# Replacements in a minibinder against an Archangium SRPBCC domain-containing protein

The target was an SRPBCC domain-containing protein from Archangium sp.

Target sequence: MSARLLETSWILIDAPADVVWSTLTDFASHRTWDSYVVTWEGEAKVGSRMKLVAMADRRREFKPVVTEVVPARLLRYEHRVLGGVVLRAEHEMIIEPDDGAARCRFIQRERFSGLAVPFAWKAITSSAGPGFERMNRELKTEAEKRFRKP

Starting binder sequence: DDEVVVVVEVEDDDPNSVVVTIYVYDENGNPVVLRYRIYYEDGDDGDPEYYRRIYRALKEIAEILERLLGGNYTEEVEEFLDFLEFVEEDLQ

Modelled complex:
């Protein structure tokens, strides 16, 4: 089975990468500004299991495991259904700082594999894609707010 | 409080199928072993019957797990059942 990729557009955030990172990884605060991931519990630490509650077409709960952390650059985590046989979803939050400026670009990517992907692809992408885009805009708003009023 | 353990293994030894083996261990460590071969074909993208075969195999596995566990599901099994329910809306 080949993997399938869902990614957002890049969004320009007028805040430094470290502010975007601290905003993103302030997981408890997401309930106050993030309308897609309305609950986020856990740590940005490789091997830790997180809890995410997403408001897509309906409320959906995920408990992914963090697989990579590069501060101010990358948070990667993965979710598995029946050990990944049915579904494996690897999600990346990527920050690219803009050369010397107090701004950066941000994108989300998620790679899906497993037996269910061919028949579940439409359901997965229609529920997650718009949500990821909305979260990107809200992260931009919150990070820029924190940067202006430290 | 029965502590049932479910282990899922995948064997990809054939280009046209995959074998899924499910071990359900009772409180004494005795396994019930379920073994399924799920067939697929290259180039069948968009074939509704191909997708329905995979879905039916997964539903059969879910039904067997429900019977073996008697409603006492592990977190992994609950996630699997929830995922199948999520997908079912789009297969029609």
């Amino acid at each position: 089975m080949s993997a399938r990729l869902l990614e957002t557009s890049w969004i320009l955030i007028d805040a430094p990468a470290d502010v975007v990172w601290s905003t993103l990884t302030d997981f408890a605060s997401h309930r106050t500004w993030d309308s897609y991931v309305v609950t986020w519990e856990g740590e940005a630490k490789v091997g830790s299991r997180m809890k995410l509650v997403a408001m897509a077409d309906r409320r959906r709960e995920f408990k992914p495991v963090v697989t990579e952390v590069v501060p101010a650059r990358l948070l990667r985590y993965e979710h598995r259904v029946l050990g990944g046989v049915v579904l494996r979803a690897e999600h990346e939050m990527i920050i690219e700082p803009d050369d010397g400026a107090a701004r950066c670009r941000f994108i989300q990517r998620e790679r899906f594999s497993g037996l269910a992907v061919p028949f579940a692809w439409k359901a997965i992408t229609s529920s997650a894609g718009p949500g990821f885009e909305r979260m990107n805009r809200e992260l931009k708003t919150e990070a820029e707010k924190r940067f202006r009023k430290p | 409080d029965d502590e049932v353990v479910v282990v899922v293994e995948v064997e990809d030894d054939d280009p046209n199928s995959v074998v899924v083996t499910i071990y359900v261990y009772d409180e004494n460590g005795n396994p019930v072993v379920l073994r399924y071969r799920i067939y697929y074909e290259d180039g069948d993208d968009g074939d509704p019957e191909y997708y329905r075969r995979i879905y039916r195999a997964l539903k059969e596995i879910a039904e067997i797990l429900e019977r073996l566990l008697g409603g006492n599901y592990t977190e992994e099994v609950e996630e699997f059942l929830d995922f199948l329910e999520f997908v079912e809306e789009d297969l029609q």

All structures and binding changes were computed predictions, not laboratory measurements.

## Binder glutamate 66 to arginine and aspartate 90 to tyrosine

This design was predicted to bind more tightly than the starting binder and became the current lead. On the binder's second helix, Asp90 had hydrogen-bonded to the backbone of target Ala123. Tyr90 still packed against Ala123 but also reached target Asp57, adding packing and a new hydrogen bond. That longer reach was the likelier cause, since position 66 made no lasting contact either way.

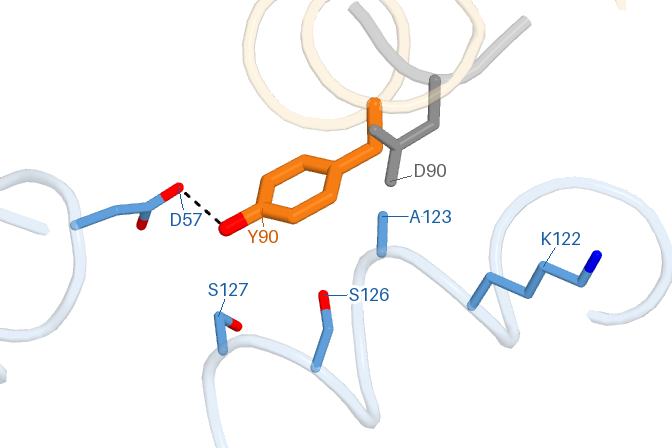
Aspartate 90 to tyrosine near target Asp57 and Ala123, with the old side chain gray, the new one orange and target residues blue. Throughout, dashed lines are the polar contacts of just the one model drawn; the description keeps to bonds found in a majority of the models.

## Binder valine 8 to alanine, isoleucine 38 to leucine, glutamate 85 to arginine and phenylalanine 86 to leucine

Predicted binding was weaker, and the current lead stood. Binder Phe86 had lain against target Arg60, Ala123, Ile124 and Ser127, whereas the smaller leucine held none of them, the most plausible cost. Binder Arg85 lost glutamate's marginal contact with target Arg58. On the binder's strands, Ala8 kept valine's partners and Leu38 sat closer to target Leu115.

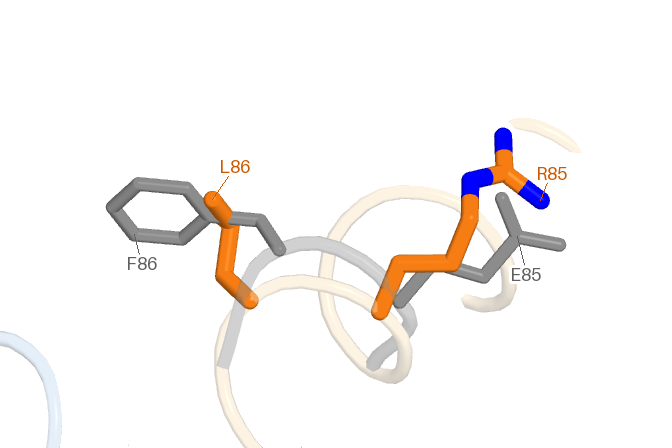
Phenylalanine 86 to leucine and glutamate 85 to arginine, with the old binder overlaid on the new pose.

## Binder tyrosine 50 to leucine, leucine 58 to arginine, aspartate 82 to valine and leucine 91 to phenylalanine

The design was predicted to bind much more weakly and was dropped. It had no reliable placement, so only the old contacts offered clues. Leu58, on the binder's first helix, had packed against target Val86 and Phe119, a hydrophobic setting ill suited to arginine. Valine also could not reproduce binder Asp82's salt bridges to target Arg58 and Arg60.

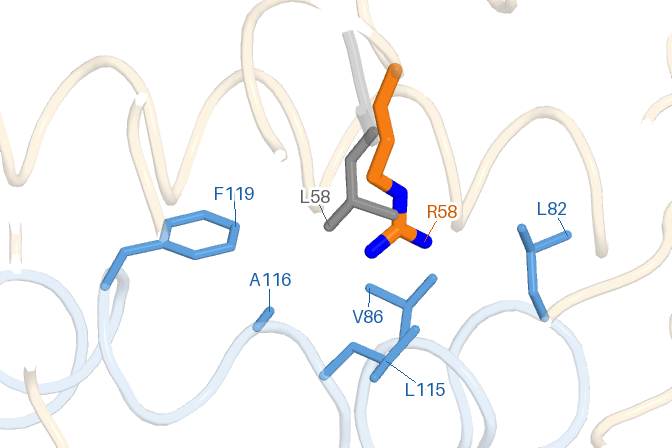
Leucine 58 to arginine, overlaid on the earlier pose near target Val86 and Phe119.

## Binder tyrosine 55 to phenylalanine and phenylalanine 83 to leucine

Predicted binding fell sharply, leaving the current lead unchanged and the new complex uncertain. Binder Phe83 had nestled among target Val81, Val86, Leu87 and Ala116, a space leucine may have underfilled. Position 55, against target Phe119, lost only a hydroxyl and seemed the milder replacement.

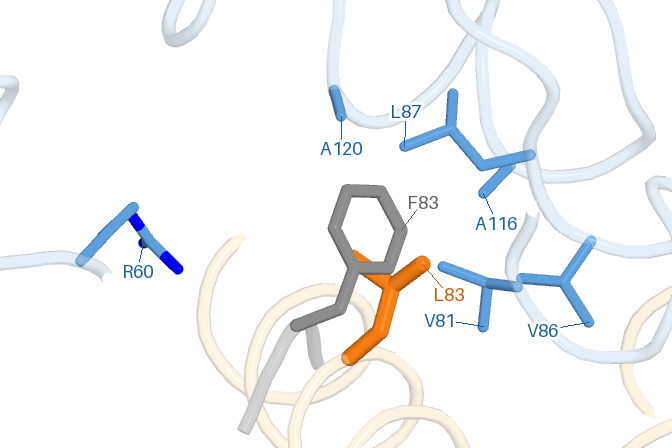
Phenylalanine 83 to leucine among target Val81, Val86, Leu87 and Ala116.

## Binder leucine 58 to glutamine and glutamate 75 to phenylalanine

This pair was predicted to bind far more weakly and was discarded. No dependable binding geometry emerged. Glutamine put a polar amide where leucine had met target Val86 and Phe119, while phenylalanine removed the charge that had paired with target Lys63. Either could have contributed.

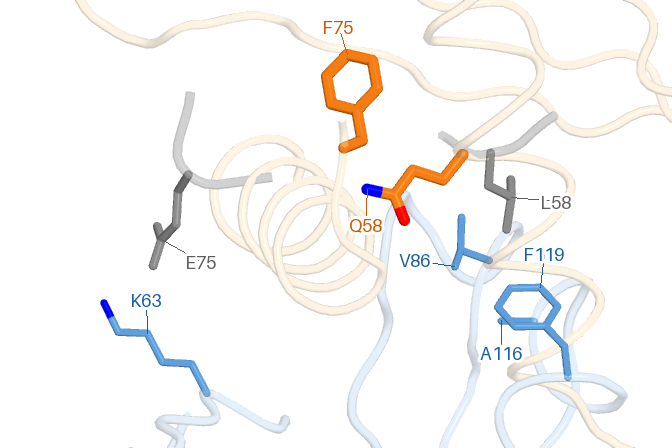
Leucine 58 to glutamine and glutamate 75 to phenylalanine, overlaid on the earlier pose near target Lys63, Val86 and Phe119.

## Binder leucine 58 to glutamate, glutamate 76 to aspartate, glutamate 79 to valine and phenylalanine 80 to alanine

Much weaker binding was predicted, and the current lead remained. The binder could not be placed with confidence. Alanine removed the ring that had covered target Val81, Leu82 and Val86, and glutamate brought a charge to hydrophobic position 58. Both probably hurt, although shortening binder Glu76, which had rested on target Leu82, may also have mattered.

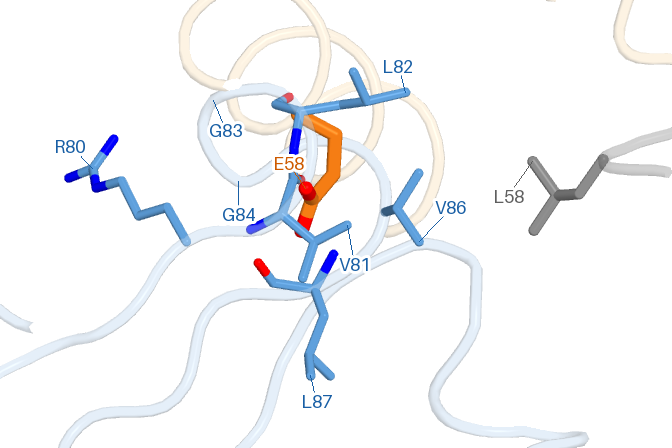
Leucine 58 to glutamate, overlaid on the earlier pose near target Val81, Leu82 and Val86.

## Binder glutamate 27 to isoleucine and glycine 43 to proline

The design was predicted to bind more tightly and became the current lead. Neither loop position made lasting target contact before or after, so the contacts did not explain the gain. Proline may have stiffened its loop.

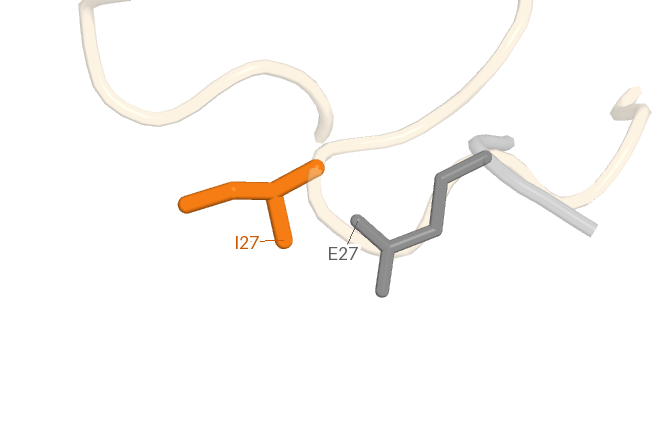
Glutamate 27 to isoleucine, with the old binder overlaid on the new pose.

## Binder tyrosine 55 to methionine, leucine 58 to histidine, tyrosine 90 to phenylalanine and leucine 91 to alanine

These replacements gave far weaker predicted binding and were not kept. The binding mode was unresolved. Binder positions 55, 58 and, marginally, 91 had all touched target Phe119, so smaller or more polar side chains may have uncovered its ring. Phe90 also lacked the hydroxyl for hydrogen bonding to target Asp57.

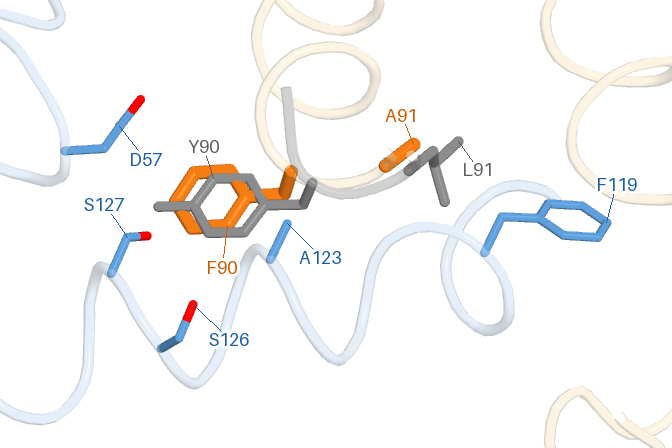
Tyrosine 90 to phenylalanine and leucine 91 to alanine near target Asp57, Phe119 and Ala123.

## Binder valine 8 to leucine, phenylalanine 80 to valine and tyrosine 90 to valine

The design was predicted to bind much more weakly, had no trustworthy placement and was set aside. Two interface rings gave way to valine, which is short and favors helices less. This probably sacrificed packing on target Val81, Leu82 and Val86 from position 80, and on target Ala123 and Ser126 from position 90.

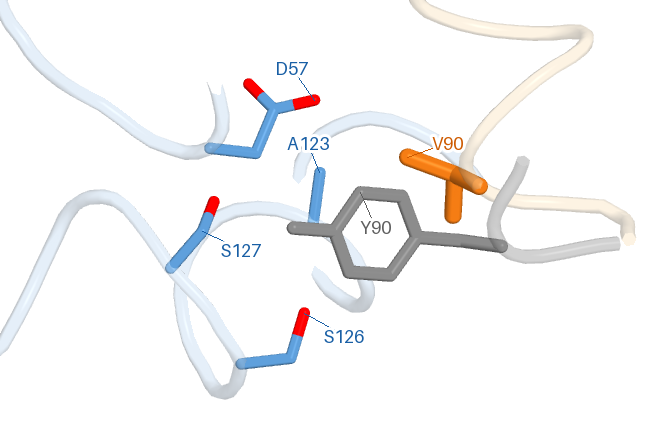
Tyrosine 90 to valine near target Asp57, Ala123 and Ser126.

## Binder tyrosine 51 to asparagine, isoleucine 54 to asparagine, leucine 58 to methionine and leucine 91 to tyrosine

Tighter binding was predicted, and this design became the current lead. Binder Met58 kept target Val86 and Phe119 and added Leu115, consistent with a flexible hydrophobic chain suiting this site. Binder Tyr91 packed against Phe119, which leucine had only grazed, and binder Ile38 gained contact with Leu115. Both asparagines still touched Phe119, although Asn54 gave up Leu115. No replacement could be credited alone.

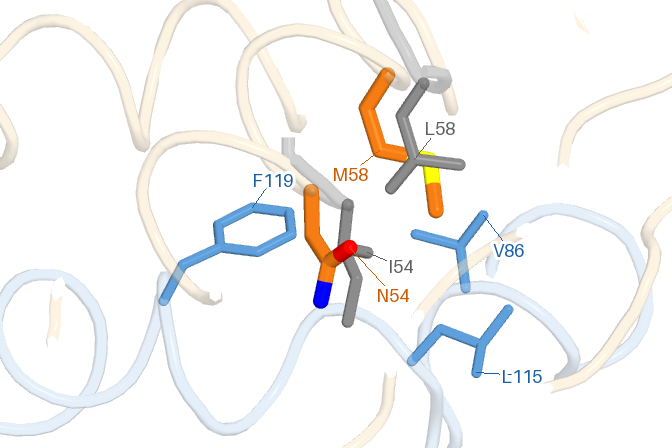
Leucine 58 to methionine and isoleucine 54 to asparagine near target Val86, Leu115 and Phe119.

## Binder valine 18 to isoleucine, tyrosine 40 to phenylalanine, phenylalanine 80 to tyrosine and glutamate 89 to valine

This combination was predicted to bind far more weakly and was abandoned. Binder Val89 lost the salt bridge to target Arg58, and Phe40 lost contact with target Leu115, which Ile18 retained. Binder Tyr80 kept phenylalanine's partners, but its hydroxyl may have been unfavorable among those nonpolar side chains.

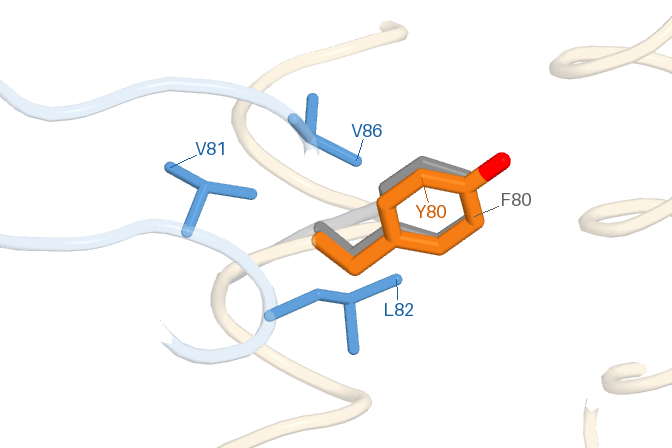
Phenylalanine 80 to tyrosine beside target Val81, Leu82 and Val86.

## Binder valine 8 to alanine, valine 20 to leucine, tyrosine 55 to phenylalanine and glutamate 79 to aspartate

The design was predicted to bind more tightly and took over as the current lead. Binder Asp79 hydrogen-bonded to target His79, where the longer glutamate had only brushed several residues. Ala8 and Leu20 touched the target lightly. Binder Phe55 stayed on target Phe119, pointing to position 83 as the likelier problem in their earlier pairing. Binder Tyr90 gained target Lys122 but lost its hydrogen bond to Asp57, which thus appeared dispensable.

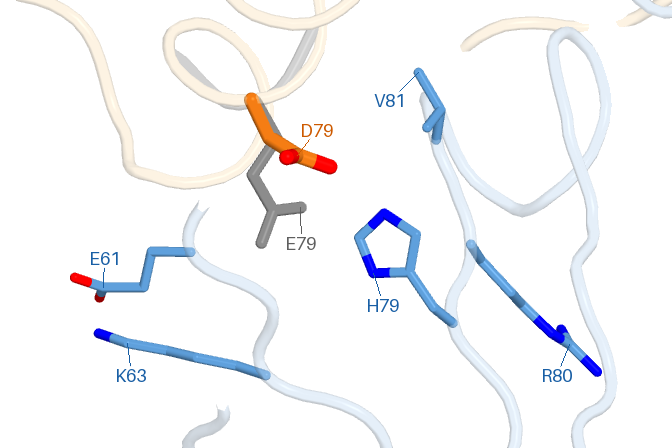
Glutamate 79 to aspartate near target Lys63, His79 and Arg80.

## Binder alanine 8 to methionine, proline 43 to lysine, phenylalanine 55 to leucine and phenylalanine 86 to alanine

Predicted binding weakened greatly, so the current lead was retained. Binder Phe86 had spanned target Arg58, Arg60, Ala123, Ile124 and Ser127, but alanine only skimmed Arg60. Binder Leu55 scarcely reached target Phe119, and Lys43 brought a like charge near target Arg4. The two lost rings probably outweighed binder Met8's added packing on target Leu82 and Val85.

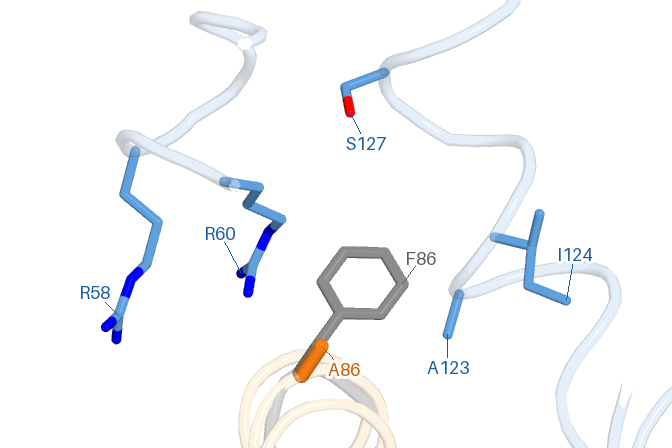
Phenylalanine 86 to alanine near target Arg58, Arg60, Ala123, Ile124 and Ser127.

## Binder tyrosine 40 to leucine, glutamate 41 to valine and leucine 69 to phenylalanine

This design, predicted to bind more tightly, became the current lead. Unlike glutamate, binder Val41 packed against target Pro118 and made a backbone hydrogen bond to Ser2. In the same loop, Pro43 packed against target Arg4 and Asp44 formed a salt bridge with it. Positions 40 and 69 made no lasting contact, so the loop's closer fit seemed the best explanation.

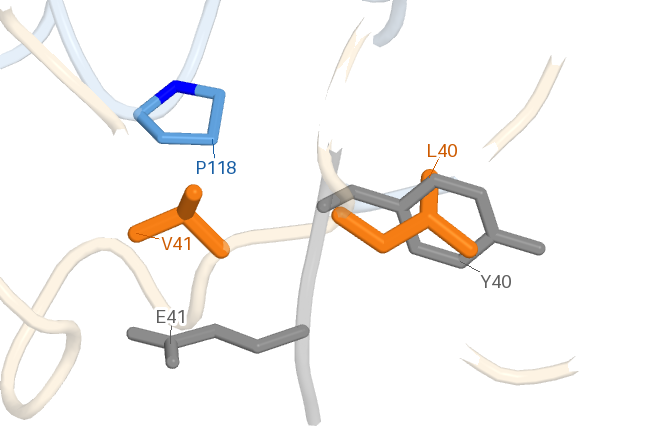
Glutamate 41 to valine and tyrosine 40 to leucine near target Pro118.

## Binder valine 5 to aspartate, valine 10 to alanine, tyrosine 50 to glutamate and leucine 68 to alanine

Far weaker binding was predicted, and the replacements were rejected. Only Val10 had touched the target, lightly at Val85 and Leu115, so direct contacts explained little. Removing hydrophobic bulk may have unsettled the binder's fold, as its Asn51 lost target Pro118 and its Met58 lost target Leu115.

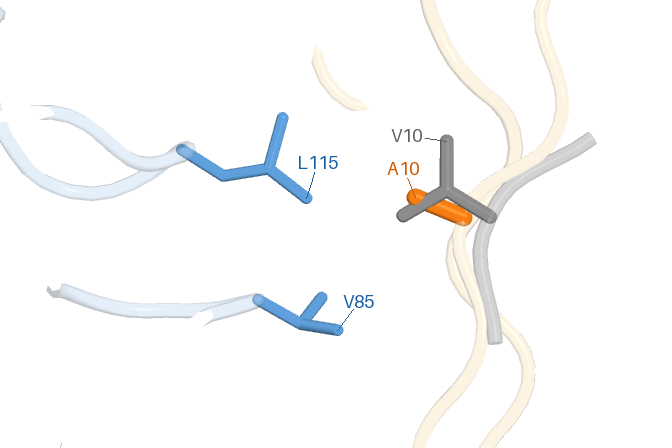
Valine 10 to alanine near target Val85 and Leu115.

## Binder phenylalanine 55 to arginine, glutamate 75 to arginine and phenylalanine 80 to methionine

The design was predicted to bind much more weakly and did not displace the current lead. Binder Arg75 traded salt bridges with target Arg49 and Lys63 for a probably repulsive approach to Arg49. Binder Met80 missed target Val86, and Arg55 set a charge against target Phe119. Binder Met58 also lost Val86 and Leu115, suggesting a loosened hydrophobic center.

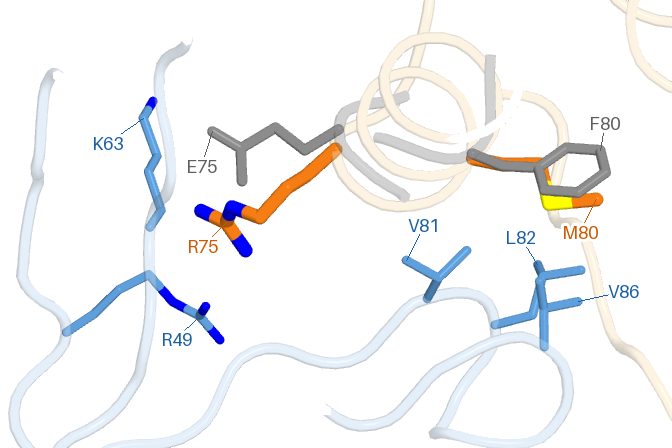
Phenylalanine 80 to methionine and glutamate 75 to arginine near target Arg49, Lys63, Val81, Leu82 and Val86.

## The final design and the target's preferences

The best design was the lead that had gained Leu40, Val41 and Phe69. It was predicted to bind far more tightly than the starting binder, with a confidently modelled interface.

Final binder sequence: DDEVVVVAEVEDDDPNSVVLTIYVYDINGNPVVLRYRIYLVDPDDGDPEYNRRNFRAMKEIAEILRRLFGGNYTEEVEDFLDFLEFVEEYYQ

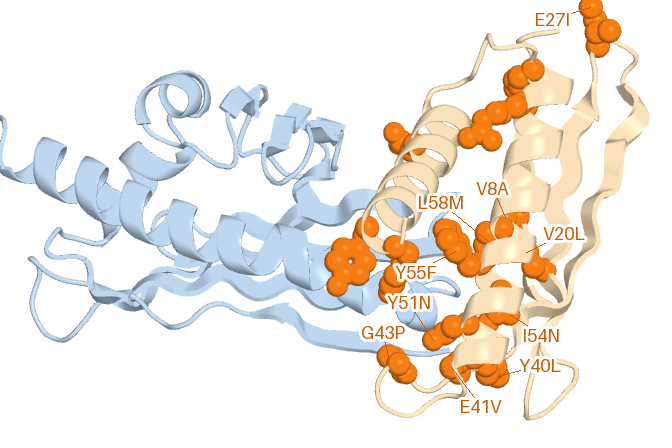
The final complex, with the target pale blue, the binder pale orange and side chains differing from the start as orange spheres.

Replacements always came in groups, so preferences at single positions remained inferences. The predictions favored a hydrophobic center, with binder Phe80 and Phe83 on target Val81 and Val86, and binder Phe86 across target Arg60, Ala123 and Ile124. Around target Phe119 they favored an aromatic ring at binder position 55, methionine or leucine at 58, and tyrosine at 91. Tyrosine also suited position 90, beside target Ala123.

At the rim, the predictions favored binder acids facing target bases: Glu75 toward Arg49 and Lys63, Asp82 toward Arg58 and Arg60, Glu89 toward Arg58, and Asp44 toward Arg4. Binder Asp79 near target His79 and Val41 on target Pro118 also accompanied gains. The predictions argued against replacing the phenylalanines at 80, 83 and 86, placing polar or charged groups at 58, removing or reversing the charges at 75, 82 and 89, and stripping hydrophobic residues that may support the binder's fold.